# Antibody variants against a DUF3795 domain-containing protein

The site on this DUF3795 domain-containing protein posed a problem of charge and hydration. Its helices and loops mixed lysines and arginines with glutamates and offered relatively few hydrophobic groups. An antibody covering such a surface has to make up for the water it strips from polar side chains, while keeping like charges apart.

All structures and binding changes were computed, not measured, the changes reflecting how a structure prediction model rated each variant's interface.

Target sequence: MARSRPNPGRQSLIRNSSSSPKTFSQRRFMEEEIISVCGLLCSSCDIMEATTKKEVAQRIVDWFRKEQDQEVNIEDIKCDGCRGDRTMHWSPDCWILKCCVDDRGLDYCNECADFPCQKLIDWSKESKGYAHALERLKELKRNPS

Starting antibody Fv: VH: QVQLQESGPGLVKPSETLSLTCTVSGFPVSRYDNHWVRQAPGKGLEWLGVIDWEGLRHYNTPFTSRLTISVDTSKNQFSLKLSSVTAADTAVYYCARSDDDPLDHWGQGTLVTVSS VL: EIVLTQSPDFQSVTPKEKVTITCRASQSIGSNLHWYQQKPDQSPKLLIKHASKLESGIPSRFSGSGSGTDFTLTINSLEAEDAATYYCQQSNIYPLTFGQGTKLEIK

Here is the predicted structure of the unmutated complex.
């Protein structure tokens, strides 16, 4: 079942399905950038947005039904981020979250001595979104601010 | 009104660097993902890479060591440099954009021939 | 890397006939599959996005279907101007990849 499956890449499945993301300047003005342990952009994540916006949560339900032929419970479409309430996380059993936060006590995978580790590289090849996340962490390491 | 136009030399010598510019109009280059795709004569389409709206780059595997895609927002342009070219790099080169995955607008293409 | 295999490679068809082109992905890509038309000496043109959504300005005789690994482009009543090469393209995983193309000719 997709909604209960520990899969760290499912957080942003529908953000580009029907409309463009917010512009870069609009994002910076209206909200802080929130980057997950694995490099996903949480401040643009539809699942995080759906936590407080039922209409967004309903669009995600519709996407799972239409695109994945799966019924998901709208009340499970929530995420408080990797360093938030774990019971409010879309993928609470995420191996990256457990490794980075629970085992190593790090804020981001790019702080790890093994970065980028082979498991993270393999994960990044599973979707375009995960490839974006890994590249974001690499860029942040090259140009820390 | 959305337009993309490739420009650059049509002939490049082996071992040199192929350099192309895509000039875009009708949209800001920084708002979209900007791609390069090529097509060798009589062959299919080959995706080369993208510079996304965040400025992050992703390249097709065979090109990771030779390809650089860059953006110049002040000129509303993005560019391609492909180093160490051979005859196998002879192709029509297209620039294209995407907003939500499909390549929805393409340039007209420019033929680049690699020959001595 | 995701391989897209189109069938057939080539088809010679009579106007007004229904034409079906298939695209098979080597692994599931959801609905992240797009169709392009390329006429001789022209750049590709987007026809169908996200497996089944018709791009604005494209004639309604074109349609797309499928999800997962198996996709179909259908031309319900072929017109002479539809002679072209057709490509499927996936956007689920980098690198982005195209099918090998299907060339349609008019008899």
């Amino acid at each position: 079942m997709a909604r209960s499956r520990p899969n760290p890449g499912r957080q942003s499945l529908i953000r580009n399905s029907s409309s463009s993301p917010k512009t870069f300047s609009q994002r910076r003005f209206m909200e802080e950038e929130i980057i997950s342990v694995c490099g996903l952009l949480c401040s643009s994540c539809d699942i995080m947005e759906a936590t407080t916006k039922k209409e967004v949560a309903q669009r995600i339900v519709d996407w799972f039904r239409k695109e994945q032929d799966q019924e998901v419970n709208i009340e499970d479409i929530k995420c408080d981020g990797c360093r938030g309430d774990r019971t409010m996380h879309w993928s609470p059993d995420c191996w990256i979250l457990k490794c980075c936060v629970d085992d190593r006590g790090l804020d981001y995978c790019n702080e790890c001595a093994d970065f980028p580790c082979q498991k993270l590289i393999d994960w990044s090849k599973e979707s375009k979104g995960y490839a974006h996340a890994l590249e974001r962490l690499k860029e942040l390491k090259r140009n820390p601010s | 009104q959305v337009q993309l136009q490739e420009s650059g030399p049509g002939l490049v010598k082996p071992s040199e660097t192929l350099s192309l510019t895509c000039t875009v109009s009708g949209f800001p280059v920084s708002r979209y993902d900007n791609h390069w795709v090529r097509q060798a004569p009589g062959k299919g389409l080959e995706w080369l890479g993208v510079i996304d709206w965040e400025g992050l780059r992703h390249y097709n595997t065979p090109f990771t060591s030779r390809l650089t895609i860059s953006v110049d927002t002040s000129k509303n342009q993005f560019s391609l440099k492909l180093s160490s070219v051979t005859a196998a790099d002879t192709a029509v080169y297209y620039c294209a954009r995407s907003d939500d995955d499909p390549l929805d607008h393409w340039g007209q293409g420019t033929l680049v021939t690699v020959s001595s | 890397e995701i391989v897209l295999t189109q069938s057939p490679d080539f088809q010679s068809v009579t106007p007004k006939e229904k034409v079906t082109i298939t695209c098979r992905a080597s692994q599931s890509i959801g609905s992240n599959l797009h169709w392009y038309q390329q006429k001789p000496d022209q750049s590709p043109k987007l026809l169908i996005k996200h497996a089944s959504k018709l791009e604005s300005g494209i004639p309604s005789r074109f349609s797309g279907s499928g999800s997962g690994t198996d996709f179909t482009l259908t031309i319900n009543s072929l017109e002479a101007e539809d002679a072209a090469t057709y490509y499927c393209q996936q956007s689920n995983i980098y690198p982005l990849t195209f099918g090998q193309g299907t060339k349609l000719e008019i008899k």

Heavy- and light-chain residues carry the prefixes H: and L:, and target residues have no prefix. Numbering is sequential along each chain. Each variant was built from and compared with the reference, meaning the best design up to that point.

## 1. H:L56W

Replacing leucine with tryptophan at H:56, in CDR-H2, was predicted to destabilize the complex. In the starting design, H:L56 lay against E135, R136 and E139 on a target helix. Although these residues end in charged groups, their methylene stems offer a surface suited to an aliphatic side chain. The tryptophan variant could not be placed reliably on the target, so its contacts were unknown. The rigid indole may have been too large for the space, and leucine was retained.

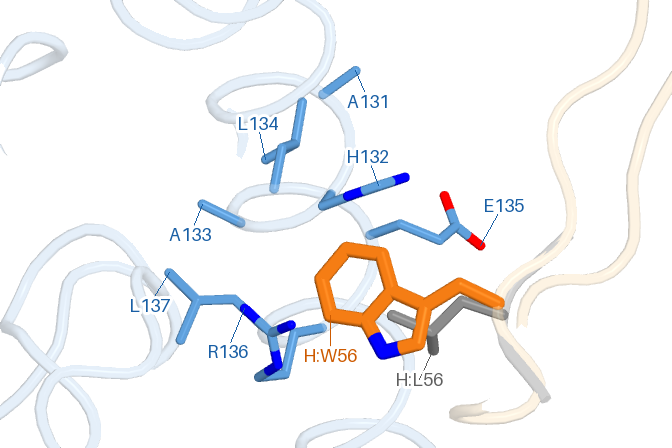
H:L56W laid onto the reference pose near target residues A131 to L137, with the old side chain in gray, the new one in orange and the target's residues in blue. Each close-up shows one of several predicted models, with close polar atoms joined by dashes; some don't hold up in repeat predictions, and the text doesn't count them.

## 2. L:S31R

The CDR-L1 mutation L:S31R was predicted to be neutral. Serine had formed a hydrogen bond with E67, and arginine made a salt bridge with the same glutamate. An ion pair need not improve on a hydrogen bond: the costs of dehydrating the charges and ordering a long side chain may have cancelled the added attraction. The starting design remained the reference.

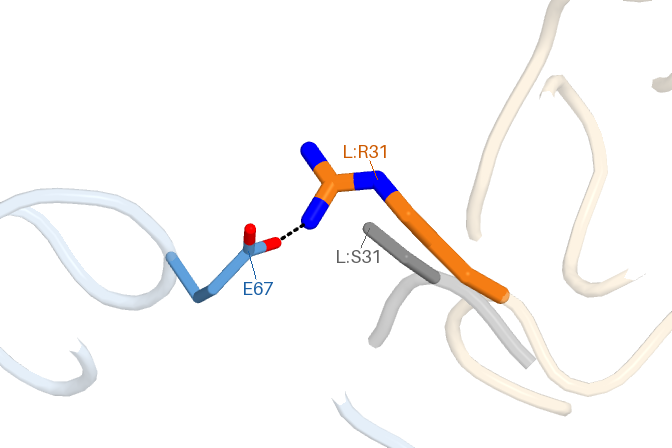
L:S31R beside the target's E67.

## 3. H:E54V

Valine at H:54, in CDR-H2, was expected to reduce affinity. The original glutamate formed a salt bridge with R136, which a short, nonpolar side chain cannot do. No dependable binding geometry emerged for the variant, so the missing charge partner was a likely explanation only. The mutation was not kept.

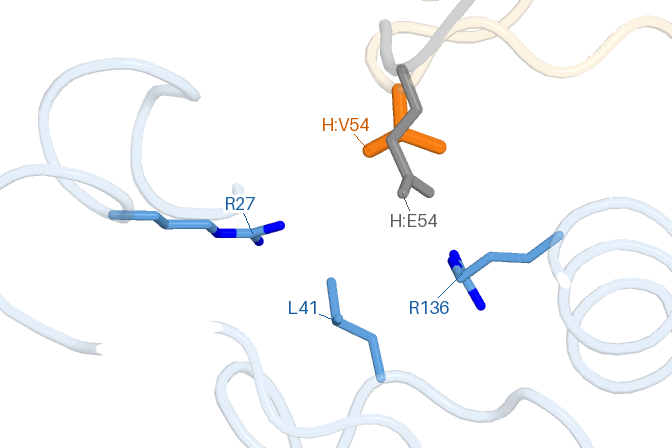
H:E54V superimposed on the reference pose, with target residues R27, L41 and R136.

## 4. H:E54D

The predicted effect of H:E54D was negative. Aspartate preserved the charge that had paired with R136 but carried it on a side chain one methylene shorter. The variant's position on the target was again uncertain. Taken with the valine result, this suggested that the site needed both a carboxylate and the reach to deliver it, and glutamate stayed.

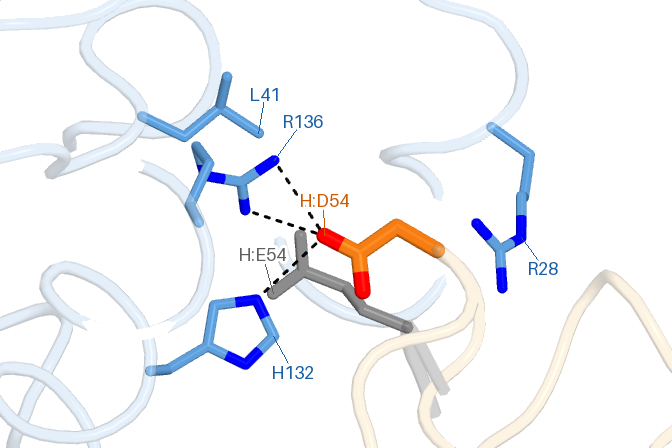
H:E54D among target residues R28, L41, H132 and R136.

## 5. L:G30N

Changing glycine to asparagine at L:30, in CDR-L1, was predicted to stabilize the complex. Glycine had made no consistent contact with the target, whereas asparagine rested against W63 and formed a hydrogen bond with Q68. Its small, flat amide seemed well suited to a spot with an aromatic ring beside a polar partner. The antibody also shifted, bringing H:R31 against S19, so some of the benefit may have arisen elsewhere. This variant became the reference.

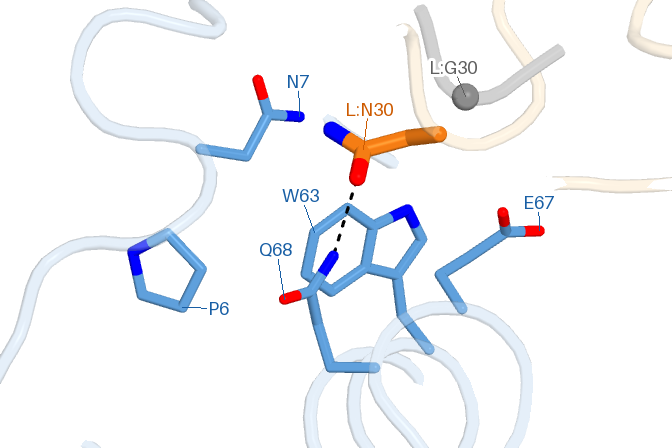
L:G30N with target residues P6, N7, W63, E67 and Q68.

## 6. H:E54Y/L:N92Q

The pair H:E54Y/L:N92Q was predicted to be severely damaging. In the reference, H:E54 paired with R136, and L:N92 in CDR-L3 made a main-chain hydrogen bond with the backbone of K128. The model gave no trustworthy arrangement for the double mutant. Removing the glutamate was a plausible cause, given the earlier results at H:54. Glutamine could in principle have kept the backbone bond, but its share of the loss could not be separated. Neither mutation was carried forward.

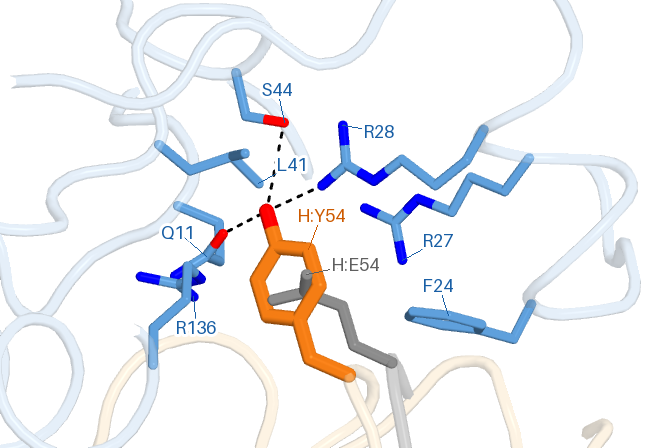
H:E54Y with surrounding target residues, including F24, R27, L41 and R136.

## 7. L:N30S

Serine at L:30 was predicted to be deleterious. The contact with W63 and the hydrogen bond to Q68 disappeared, and serine found no lasting partner. As the antibody shifted, H:R31 left S19 and H:E54 came close to the like-charged E33. Serine, though polar, was probably too short to span the gap that asparagine had filled, much as with glycine. The reference kept L:N30.

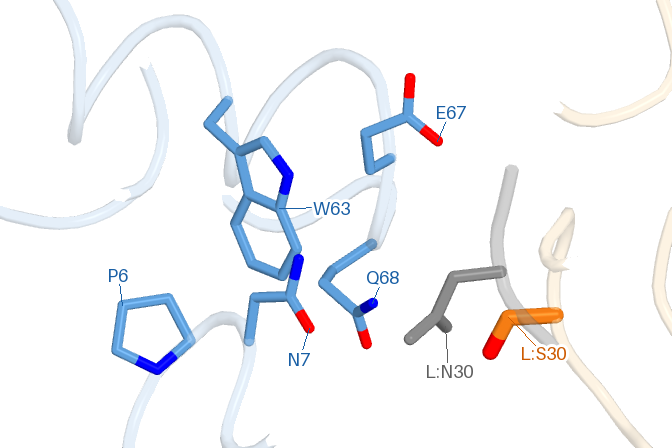
L:N30S near P6, N7, W63, E67 and Q68 of the target.

## 8. L:N30I/L:N32R

Two CDR-L1 mutations together, L:N30I/L:N32R, were expected to reduce affinity. Isoleucine, which has no side-chain hydrogen-bonding group, retained neither of the contacts with W63 and Q68. At L:32, asparagine had only grazed R10, and arginine made similarly slight contact with L13. The antibody adopted a different binding orientation, so the result could not be pinned on either mutation or on a single lost contact. Both were dropped.

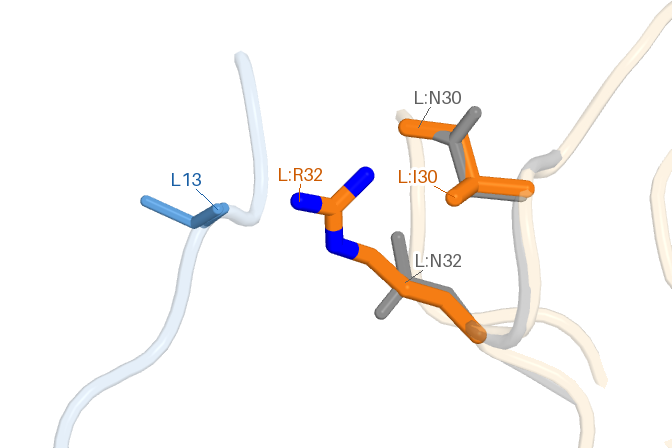
L:N30I/L:N32R near the target's L13, with the reference antibody laid onto the new pose.

## 9. L:S31K

L:S31K was predicted to destabilize the complex. In the reference, L:S31 held E67 through hydrogen bonding that involved both backbone and side chain, while lysine made no persistent target contact. The pose shifted, L:N30 lost its bond to Q68, H:R31 lost S19, and L:I93 moved from E126 to S127.

Arginine had engaged E67 and was predicted to be tolerated, although that was before L:G30N was present. Keeping hold of E67 therefore appeared to matter more than placing a positive charge nearby. Serine was retained.

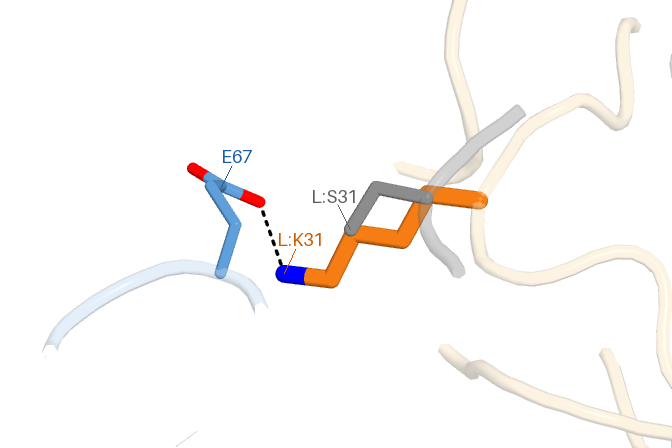
L:S31K and the target's E67.

## 10. L:Y94W

The predicted effect of L:Y94W, in CDR-L3, was strongly negative. Tyrosine had nestled against K128, A131 and H132 and formed a hydrogen bond with H132. With tryptophan, the model could not settle on a convincing complex. The indole is wider and lacks the phenolic hydroxyl, so it may have spoiled both the fit and the polar contact. L:Y94 stayed in place.

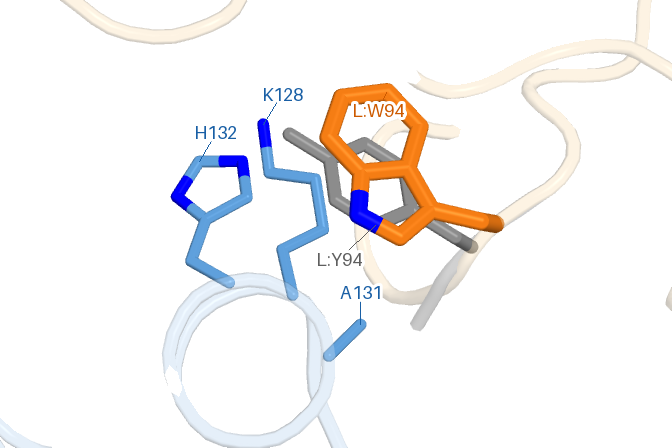
L:Y94W alongside target residues K128, A131 and H132.

## 11. H:R57T/L:N30R

Combining H:R57T in CDR-H2 with L:N30R was expected to reduce affinity sharply. H:R57 had only brushed E135, whereas L:N30 had engaged both W63 and Q68. The variant's binding mode was too uncertain to assign new contacts. Losing the asparagine fitted the earlier results at L:30, but H:R57T was never tested alone and might have disturbed its own loop. The reference was unchanged.

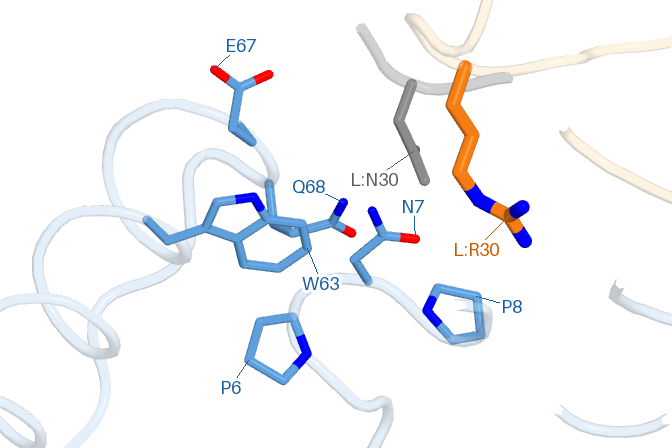
L:N30R with target residues P6, N7, P8, W63, E67 and Q68.

## 12. H:H58F

Phenylalanine in place of histidine at H:58, in CDR-H2, was predicted to be advantageous. Both rings sat against A131, H132 and E135. The antibody shifted, giving up the contact of H:R31 with S19 and a backbone hydrogen bond between L:S91 and K128, so the contacts alone did not explain the gain. One possibility was that phenylalanine covered the alanine methyl group and its neighbors at a lower dehydration cost than the polar imidazole. H:H58F joined L:G30N in the reference.

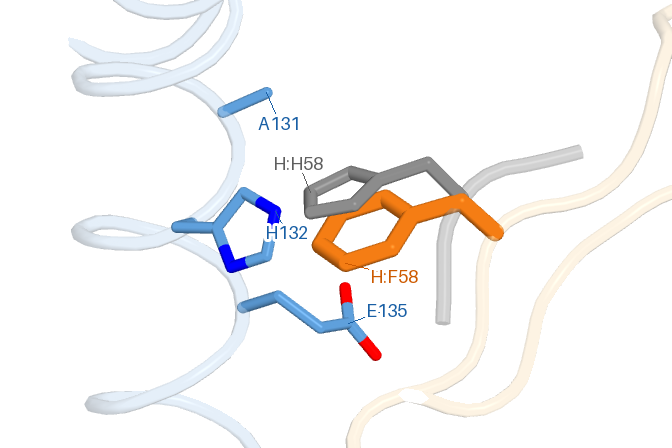
H:H58F next to A131, H132 and E135 of the target.

## 13. H:R31K/H:S98E

The double mutation H:R31K/H:S98E was expected to enhance affinity. In CDR-H1, H:R31 had made only glancing contact with S25, and lysine was similarly peripheral, skimming S20, P21 and K22. In CDR-H3, H:S98 had lacked a regular partner, but glutamate formed a salt bridge with K128, which also paired with H:D101.

The new ion pair was the more obvious explanation, since a longer, acidic side chain could reach a lysine that serine could not. However, the pose shifted and neither mutation was tested alone, so the credit belonged to the pair. Both entered the reference.

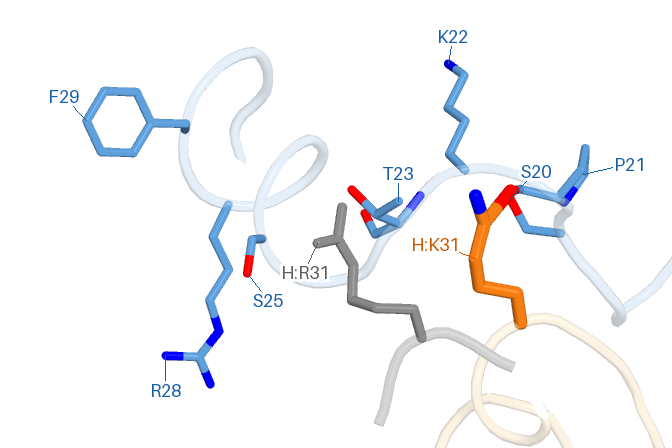
H:R31K with nearby target residues, including S20, P21, K22 and S25.

## 14. H:D101K/L:N30Y

H:D101K/L:N30Y was predicted to be deleterious. H:D101, in CDR-H3, had lain against R10 and formed a salt bridge with K128, whereas lysine made a hydrogen bond to the backbone of L13. At L:30, tyrosine traded the W63 contact and the Q68 hydrogen bond for marginal contacts with L13, E67 and Q68. The antibody shifted, and L:I93 came away from E126. Charge reversal beside two basic residues and the bulk of tyrosine could each have contributed. Neither mutation was adopted.

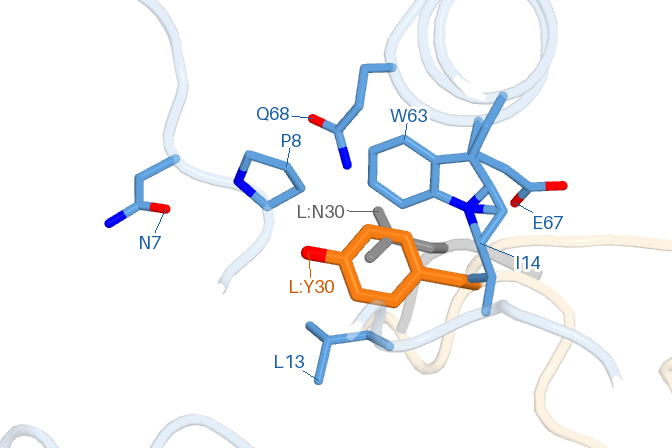
L:N30Y amid target residues including L13, W63, E67 and Q68.

## The final design and what the target favored

The best design was variant 13, which carried H:R31K/H:H58F/H:S98E/L:G30N. It was predicted to form a far more stable complex than the starting design, and its interface was modelled with confidence.

Final sequence: VH: QVQLQESGPGLVKPSETLSLTCTVSGFPVSKYDNHWVRQAPGKGLEWLGVIDWEGLRFYNTPFTSRLTISVDTSKNQFSLKLSSVTAADTAVYYCAREDDDPLDHWGQGTLVTVSS VL: EIVLTQSPDFQSVTPKEKVTITCRASQSINSNLHWYQQKPDQSPKLLIKHASKLESGIPSRFSGSGSGTDFTLTINSLEAEDAATYYCQQSNIYPLTFGQGTKLEIK

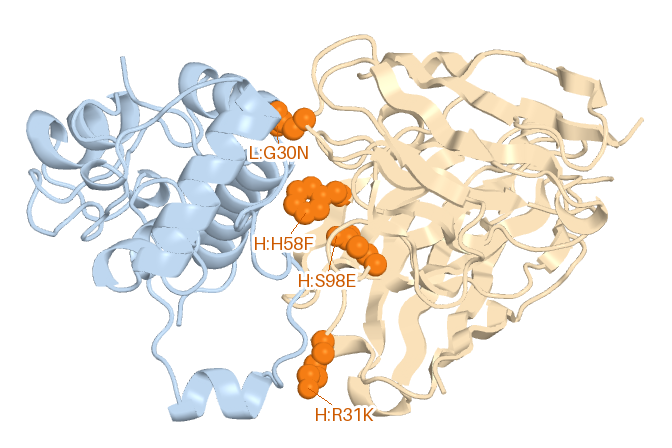
The whole final complex, with the target in pale blue, the antibody in pale orange and the side chains that differ from the start as orange spheres.

The predictions favored acidic side chains facing the target's basic residues. H:E54 paired with R136, where even aspartate fell short, and H:E98 and H:D101 shared K128. H:E98 was assessed only together with the peripheral H:K31. H:D100, which was never varied, added a salt bridge with R10.

Along the helical stretch from K128 to E139, the preference was for closely fitting aliphatic and aromatic groups: leucine at H:56, phenylalanine at H:58 and tyrosine at L:94, which also bonded to H132. In CDR-L1, compact polar residues fared well, with asparagine at L:30 meeting W63 and Q68 and serine at L:31 holding E67.

Other modelled contacts joined H:D52 to H132, H:W53 to R27 and L41, L:N32 to N7, L:I93 to E126, and the backbone of L:N92 to that of K128. No single mutation tested the preferences at these positions.

The predictions argued against tryptophan at H:56 or L:94, lysine at L:31, and every replacement tried for H:E54 or L:N30, though some of those came in pairs. Reversing the charge of H:D101 also looked unfavorable, with the same caveat. Overall, they favored side chains whose length and shape matched the site as well as their charge did.